Side-chain swaps in a nanobody modelled against a DUF4249 family protein

Target, a DUF4249 family protein from Flavobacteriales: MNCNYIKNITTLGLALGVFTLTSCEPDDICLAEEAPFVTLKMYYPNSDTDLEDTIFYKAYVNDTLLIESGSNEKDLTVLNLPILTTENRTIKYILEQGSTYKTKFINGNDTVVTTHQAPQDIIYVNYQIDNKYNSKACGFGVFFKDATFTTSNNWIQNLEIVNTTIDDATSTNLNIFAEPRSY

Starting nanobody: QVQLVESGGGSVQPGESLRLSCQASGRSSIFLLMAWYRQAPGKQRELVARIVVFNPPRYGDSAWGRFTISRDNTRNTVYLQMTSLNVEDTAVYYCNGFTGSGSKKDPSPYYWGRGTQVTVSS

A model of the two together, with the target as the first chain:
Amino acid sequence: MNCNYIKNITTLGLALGVFTLTSCEPDDICLAEEAPFVTLKMYYPNSDTDLEDTIFYKAYVNDTLLIESGSNEKDLTVLNLPILTTENRTIKYILEQGSTYKTKFINGNDTVVTTHQAPQDIIYVNYQIDNKYNSKACGFGVFFKDATFTTSNNWIQNLEIVNTTIDDATSTNLNIFAEPRSY
Amino acid sequence: QVQLVESGGGSVQPGESLRLSCQASGRSSIFLLMAWYRQAPGKQRELVARIVVFNPPRYGDSAWGRFTISRDNTRNTVYLQMTSLNVEDTAVYYCNGFTGSGSKKDPSPYYWGRGTQVTVSS
Repeated sequence: MNCNYIKNITTLGLALGVFTLTSCEPDDICLAEEAPFVTLKMYYPNSDTDLEDTIFYKAYVNDTLLIESGSNEKDLTVLNLPILTTENRTIKYILEQGSTYKTKFINGNDTVVTTHQAPQDIIYVNYQIDNKYNSKACGFGVFFKDATFTTSNNWIQNLEIVNTTIDDATSTNLNIFAEPRSY
Repeated sequence: QVQLVESGGGSVQPGESLRLSCQASGRSSIFLLMAWYRQAPGKQRELVARIVVFNPPRYGDSAWGRFTISRDNTRNTVYLQMTSLNVEDTAVYYCNGFTGSGSKKDPSPYYWGRGTQVTVSS
């Protein structure tokens, strides 16, 4: 265990607790943040207020479904999307805002069933491959750079590209701006 | 709530095999990364093996060639097949998982199991 003793005494001088800063964390843990994911953070339009919503996704390569989110993805503010090396250097995500549901109206002998389709958007990601040394614990890996992103702008009002390097989950690649689903 | 539960630990003799498993209990979350770590007495926790969706498995130096990580994509379950065990493999083995779905309450959705003891003694 490597322990880096904090030597910045001037920062601690205003606090009476000079002894607080020895944190001995393992320096050889390879965590998800040292693996490449497309990281999205969600906001209300024209705001820095987090959007909390139920978001499901499906990831496709060449029209083949590779993976989809689980059934219980409530109150999300951040989404990390899986990415892989493909021959055409493209991956497609379909993002759904909530679930499709039906309502029924009965008036005498008339029955009207209305289907309320979950809004969908497509995000296309195109990228270049970046083979590099990542960290001591993770070693060399395949990462992604010079990424471009497009969206179909159905429920996503705006997509802001923050970072085109896809090499960890600690920084956001995309900010997406949307209203909560209207029911 | 999501919990990772390890099983399959125990005491064996050198040269024997064990199979560890780690299963998510509770919700049906998808794990994008699952891993095994271990910590021997007086040592740092170290990566044994990890598997990220759509990526080949990665192994720590101590596990390479002897251990195999695999996962059941439909059950959020990860396995560690350990063979040719020796006394230096004695440790608590921890399961680790990352779902990638962050909320305001839990913006960094990492999960750790409580660990399972593996003891190799002659």

Residues are numbered sequentially along each chain, not by an antibody scheme. All structures and effects on binding described here were computed, and none was measured.

The site comprised a hydrophobic patch (target Leu66, Ile67, Pro82 and Leu84), a strand edge (Leu76 to Asn80), the stretch from Cys30 to Phe37, and nearby acidic residues. In the starting model, CDR2 covered the patch, CDR3 ran along the strand, and CDR1 lay beside target Ser69 to Ser71 and Phe37. The starting nanobody served as the first working design.

1. The first candidate combined p.Ile30His, p.Lys104Glu and p.Tyr110Asn. Binder Ile30 had rested on target Ser69 and Gly70, Lys104 had formed a salt bridge with target Glu52, and Tyr110 had contacted target Ala32 and Glu33. The calculation strongly disfavored it, and no reliable pose emerged. Placing glutamate beside target Asp50 and Glu52 may have caused repulsion, although any of the swaps could have contributed.

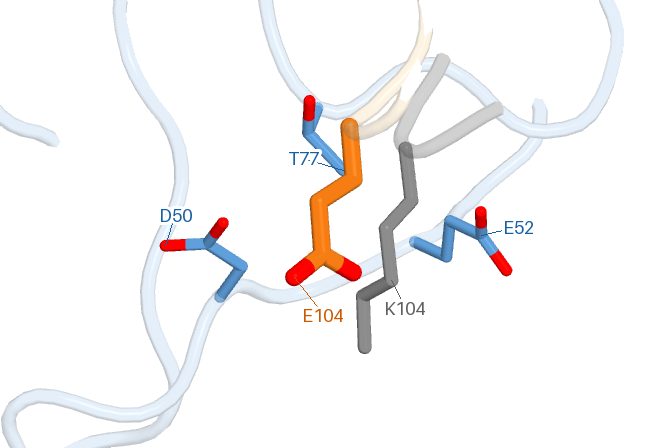
The p.Lys104Glu swap near target Asp50, Glu52 and Thr77, with the old side chain gray, the new one orange and target residues blue. In every panel, a dashed line is a polar contact in that particular model; the discussion ignores those that don't recur across predictions.

2. The swaps p.Arg27Leu and p.Leu33Phe altered CDR1, where Arg27 had grazed target Asn72 and Leu33 had packed against target Ala32. This candidate was disfavored. Leu27 settled against Asn72, but Phe33 found no stable partner, and the salt bridge of binder Lys104 disappeared. The ring may have fitted poorly where leucine had sat.

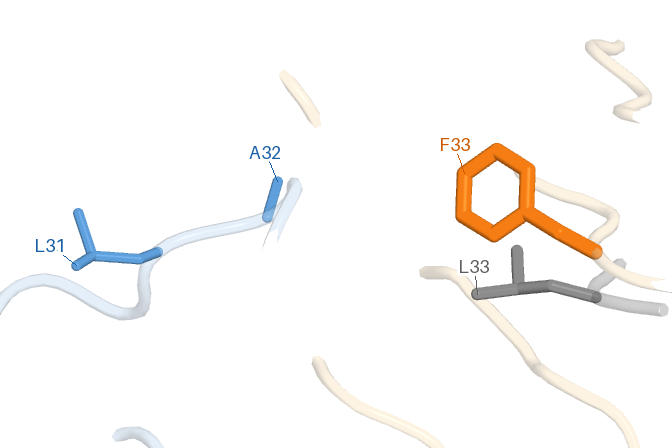
The p.Leu33Phe swap beside target Leu31 and Ala32.

3. Next came p.Asn55Gly and p.Ser101Pro. Binder Asn55 had brushed target Ile83, while Ser101 had hydrogen-bonded to target Glu73 and lain against Leu76. The pair was heavily disfavored and could not be placed with confidence. Proline restricts the backbone and lacks an amide hydrogen, so it may have disturbed the pairing of CDR3 with the target strand.

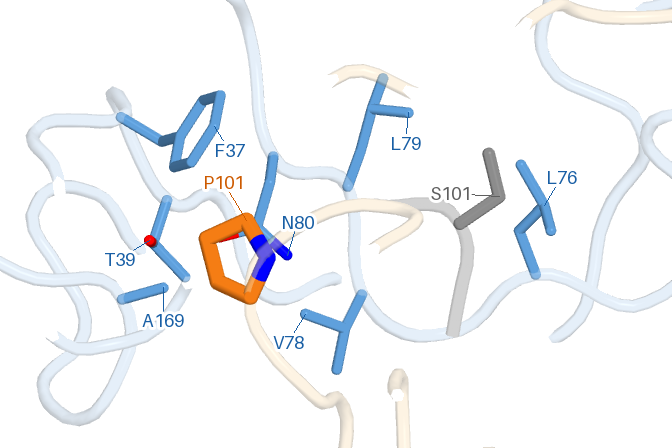
The p.Ser101Pro swap, laid onto the earlier pose, near target Leu76, Val78, Leu79 and Asn80.

4. This candidate carried p.Arg27His and p.Gly102Ser. Binder Arg27 had only skimmed target Asn72, and Gly102 had paired backbone to backbone with target Thr77 and Val78. The calculation favored it, and it became the working design. Ser102 kept the pairing and added packing on Val78, while His27 lightly touched target Glu73. Binder Ser29 also gained a hydrogen bond to the target Gly70 backbone. A small side chain at 102 plausibly filled space that glycine had left empty.

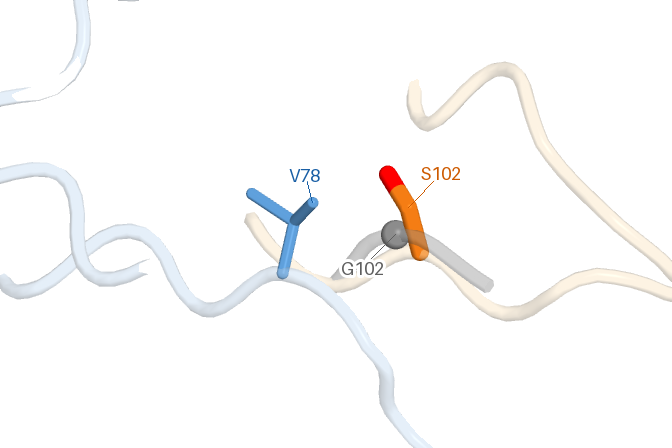
The p.Gly102Ser swap beside target Val78.

5. The swaps p.Ser28Leu, p.Asn55Leu and p.Ser103Trp were made together. Binder Ser28 had hydrogen-bonded to target Ser71 and Asn72, whereas Asn55 and Ser103 had only grazed target Ile83 and Lys74 to Thr77, respectively. The result was strongly disfavored. Leu55 reached target Pro36, and Trp103 bonded to the Lys74 backbone and covered Asp75 and Leu76. However, Leu28 made no hydrogen bonds, and binder Ser29 and Lys104 lost their links to Gly70 and Glu52. The added bulk apparently did not repay these polar losses.

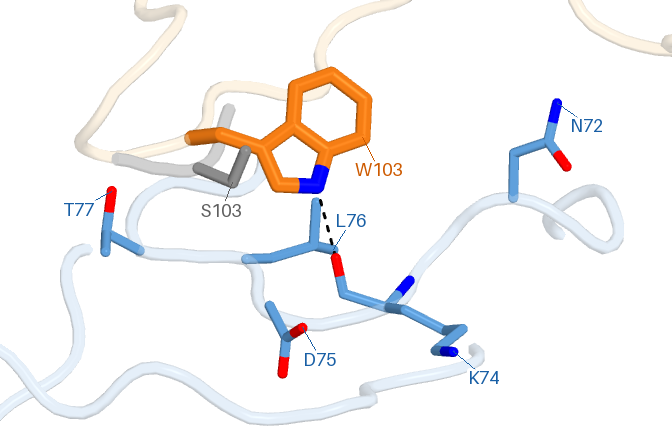
The p.Ser103Trp swap near target Asn72 and Lys74 to Thr77.

6. In CDR3, p.Ser102Met replaced the serine lying on target Val78, and p.Tyr110Asn replaced the ring lying on target Ala32 and Glu33. The calculation disfavored the combination. Met102 made the same contacts as serine, while Asn110 retained only Glu33. Loss of the aromatic surface was a likely cost, with no evident return from the longer methionine.

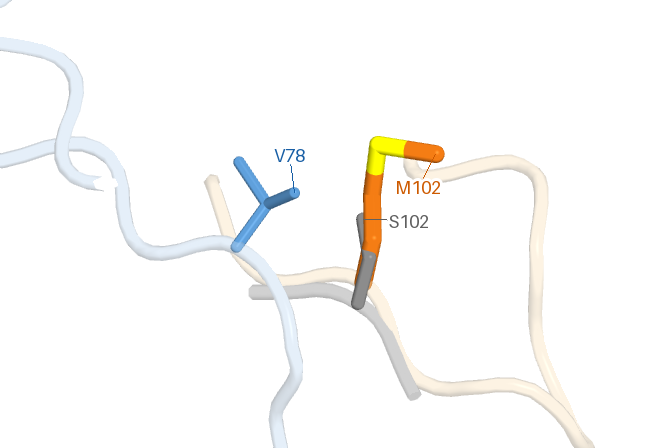
The p.Ser102Met swap beside target Val78.

7. The next candidate paired p.Asn55Gln with p.Ser101Val. Binder Asn55 had been marginal to target Ile83, and Ser101 had contacted target Glu73 and Leu76. Favored by the calculation, it became the working design. Gln55 packed on target Pro36, and Val101 stayed on Leu76 without the Glu73 hydrogen bond. The backbones of binder Gly100 and Ser102 gained bonds to target Asn80 and Thr77, although the Lys104 salt bridge was lost. Valine suits extended backbones and may have steadied the strand pairing.

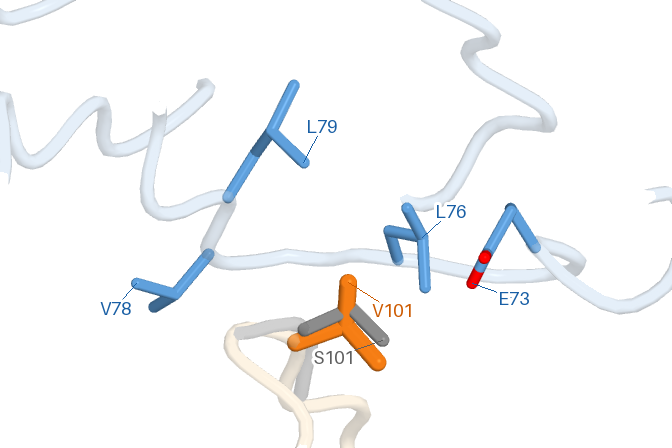
The p.Ser101Val swap near target Glu73, Leu76, Val78 and Leu79.

8. The swaps p.Ile30Leu and p.Phe54Leu changed binder residues that had lain on target Ile67 and across the hydrophobic patch, respectively. The calculation had no clear preference, so the working design was retained. Leu54 covered the same residues as phenylalanine, while Leu30 drew back from Ile67. Small gains and losses elsewhere may have cancelled out.

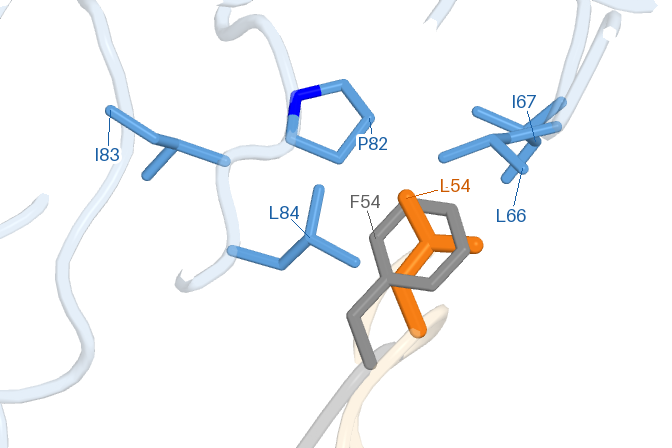
The p.Phe54Leu swap among target Leu66, Ile67, Pro82, Ile83 and Leu84.

9. This candidate introduced p.Ser29Asn and p.Phe98Thr. Binder Ser29 had touched target Ser69 and hydrogen-bonded to Gly70 and Glu73, and Phe98 had packed against target Phe37, Asn80 and Ala169. It was sharply disfavored. Asn29 kept the Gly70 bond but not the one to Glu73, and Thr98 made no lasting contact. Threonine was probably too short to fill the space occupied by the ring.

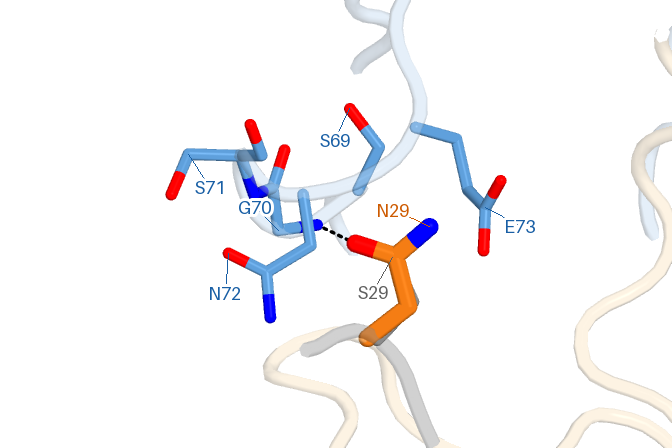
The p.Ser29Asn swap alongside target Ser69 to Glu73.

10. Here p.Leu33Phe accompanied the reversion p.Ser102Gly. Binder Leu33 had touched target Ala32, and Ser102 had engaged target Thr77 and Val78. The calculation disfavored this pair. Phe33 now contacted both target Leu31 and Ala32, while Gly102 preserved the backbone bonds but lost the Val78 packing. This was consistent with a benefit from serine, although Phe33 had also appeared in disfavored candidate 2.

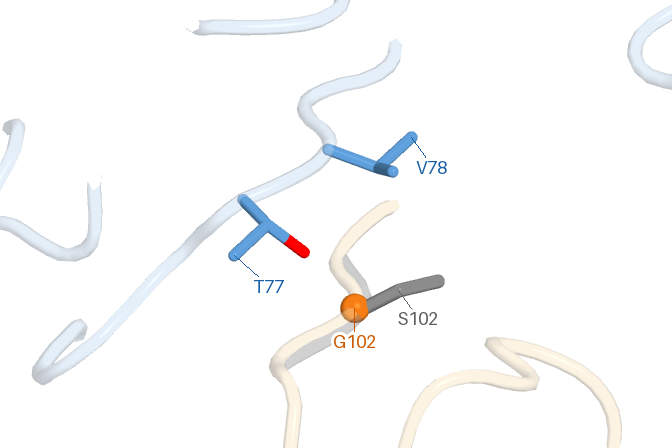
The p.Ser102Gly swap beside target Thr77 and Val78.

11. Tyrosines were introduced by p.Gly26Tyr and p.Phe54Tyr. Binder Gly26 had made no persistent contact, and Phe54 had covered the hydrophobic patch. The candidate was disfavored. Tyr26 grazed target Asn72, while Tyr54 bonded to the target Leu66 backbone but left Pro82. Hydrogen bonds from binder Ser28 and Ser29 were rearranged or lost, so either poorer patch coverage or a disturbed CDR1 could have been responsible.

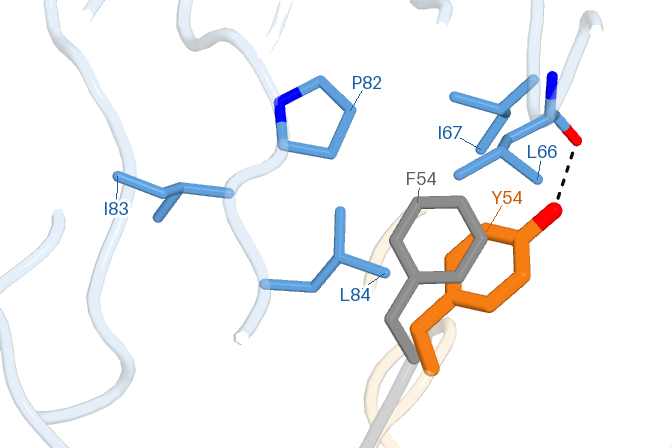
The p.Phe54Tyr swap among target Leu66, Ile67, Pro82, Ile83 and Leu84.

12. In CDR2, p.Arg50Pro was combined with p.Phe54Asn. Binder Arg50 had packed on target Cys30 and bonded to the Leu31 backbone, and Phe54 had spanned the patch. The calculation disfavored the change. Pro50 had no steady partner, and Asn54 touched only target Leu84. A short polar amide was probably a poor cover for this nonpolar surface, and proline may also have strained the binder backbone.

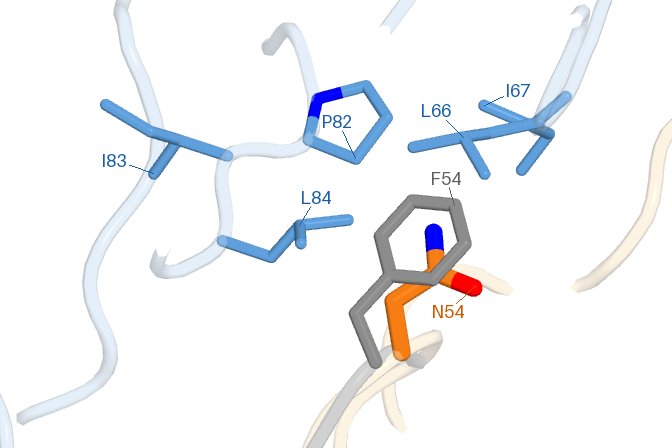
The p.Phe54Asn swap near target Leu66, Ile67, Pro82, Ile83 and Leu84.

13. This candidate combined p.His27Arg, p.Phe54Leu and p.Pro57Ile. Binder His27 had lightly touched target Glu73, Phe54 had lain on the patch, and Pro57 had made no stable contact. It was favored by the calculation and became the working design. Arg27 formed a salt bridge with Glu73, Leu54 maintained patch coverage, and Ile57 remained without a partner. Binder Gln55 bonded to the target Ile83 backbone and Lys104 regained Glu52, although Ser28 lost contacts. The charge pairs may have helped, since Leu54 had brought no net gain in candidate 8, but an indirect effect of Ile57 could not be excluded.

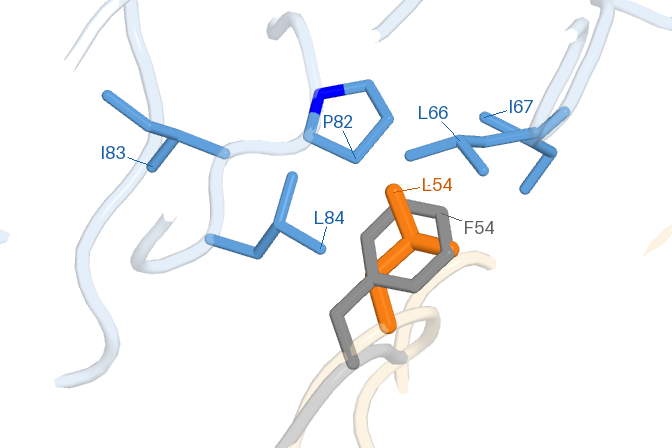
The p.Phe54Leu swap against target Leu66, Ile67, Pro82, Ile83 and Leu84.

14. The swaps p.Leu54Phe, p.Phe98Val and p.Tyr110Ser followed. Binder Leu54 had covered the patch, Phe98 had contacted target Phe37, Asn80 and Ala169, and Tyr110 had rested on target Ala32 and Glu33. The calculation strongly disfavored this set. Phe54 matched the contacts of leucine, but Val98 touched only Ala32 and Ser110 scarcely reached Glu33. Removal of the CDR3 rings was the likelier cause, as phenylalanine at 54 had served in earlier working designs.

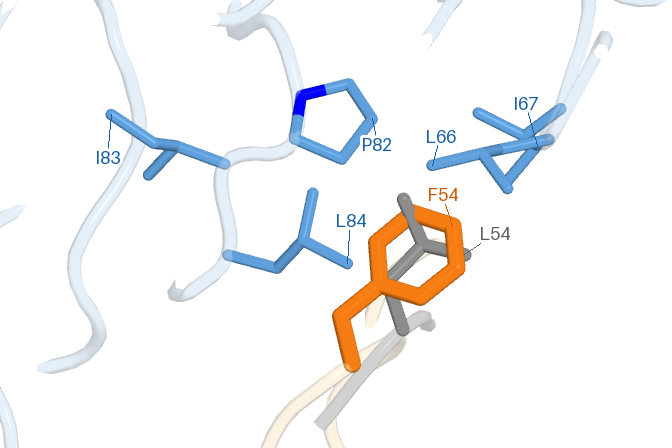
The p.Leu54Phe swap among target Leu66, Ile67, Pro82, Ile83 and Leu84.

15. The swaps p.Arg27Val and p.Leu54Lys replaced the binder's salt-bridge partner for target Glu73 and its leucine on the patch. This candidate was heavily disfavored, with no dependable pose. Valine could not maintain the salt bridge, and lysine would have brought a charge onto a hydrophobic surface; either may have contributed.

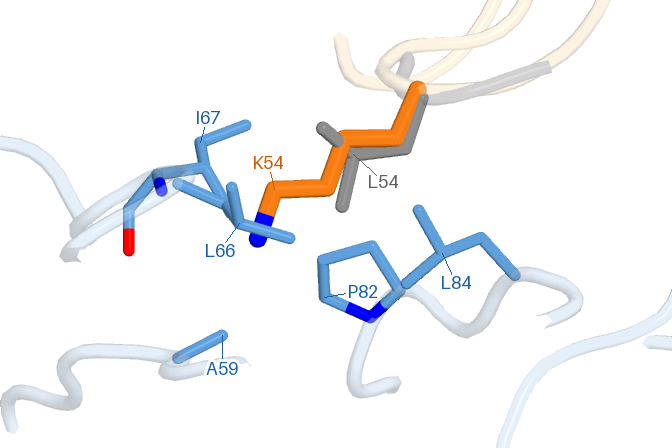
The p.Leu54Lys swap, laid onto the earlier pose, near target Ala59, Leu66, Ile67, Pro82 and Leu84.

Candidate 13 was the best design overall: QVQLVESGGGSVQPGESLRLSCQASGRSSIFLLMAWYRQAPGKQRELVARIVVLQPIRYGDSAWGRFTISRDNTRNTVYLQMTSLNVEDTAVYYCNGFTGVSSKKDPSPYYWGRGTQVTVSS

It differed from the start by p.Phe54Leu, p.Asn55Gln, p.Pro57Ile, p.Ser101Val and p.Gly102Ser, with position 27 restored to arginine. The calculation strongly favored it over the starting nanobody and placed its interface with confidence.

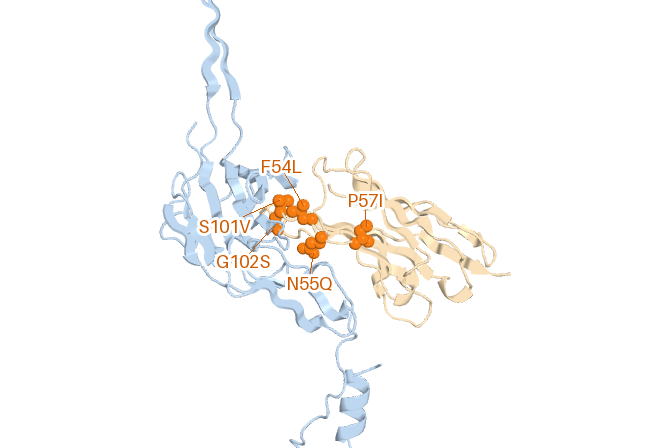
The final complex, with the target pale blue, the binder pale orange and side chains that differ from the start shown as orange spheres.

Because swaps were always made in groups, preferences at single positions remain inferences. The predictions favor a binder whose residues 100 to 102 pair with the target strand from Thr77 to Asn80, with valine at 101 against Leu76 and serine at 102 against Val78. They favor leucine or phenylalanine at binder 54 on the hydrophobic patch, supported by Val53 and Gln55. Aromatic rings are preferred at binder 98, against target Phe37, and at 110, against target Ala32 and Glu33. At the edges, binder Arg27 and Lys104 complement target Glu73 and Glu52, though neither salt bridge was present in every favored design. Binder Tyr37, Leu47 and Arg58, never varied, completed the modelled interface at target Cys30, Cys138 and Phe140.

The predictions argue against polar or charged residues at binder 54, small residues at 98 or 110, phenylalanine at 33, proline at 50 or 101, an acid at 104, and added bulk at 28 and 103 together.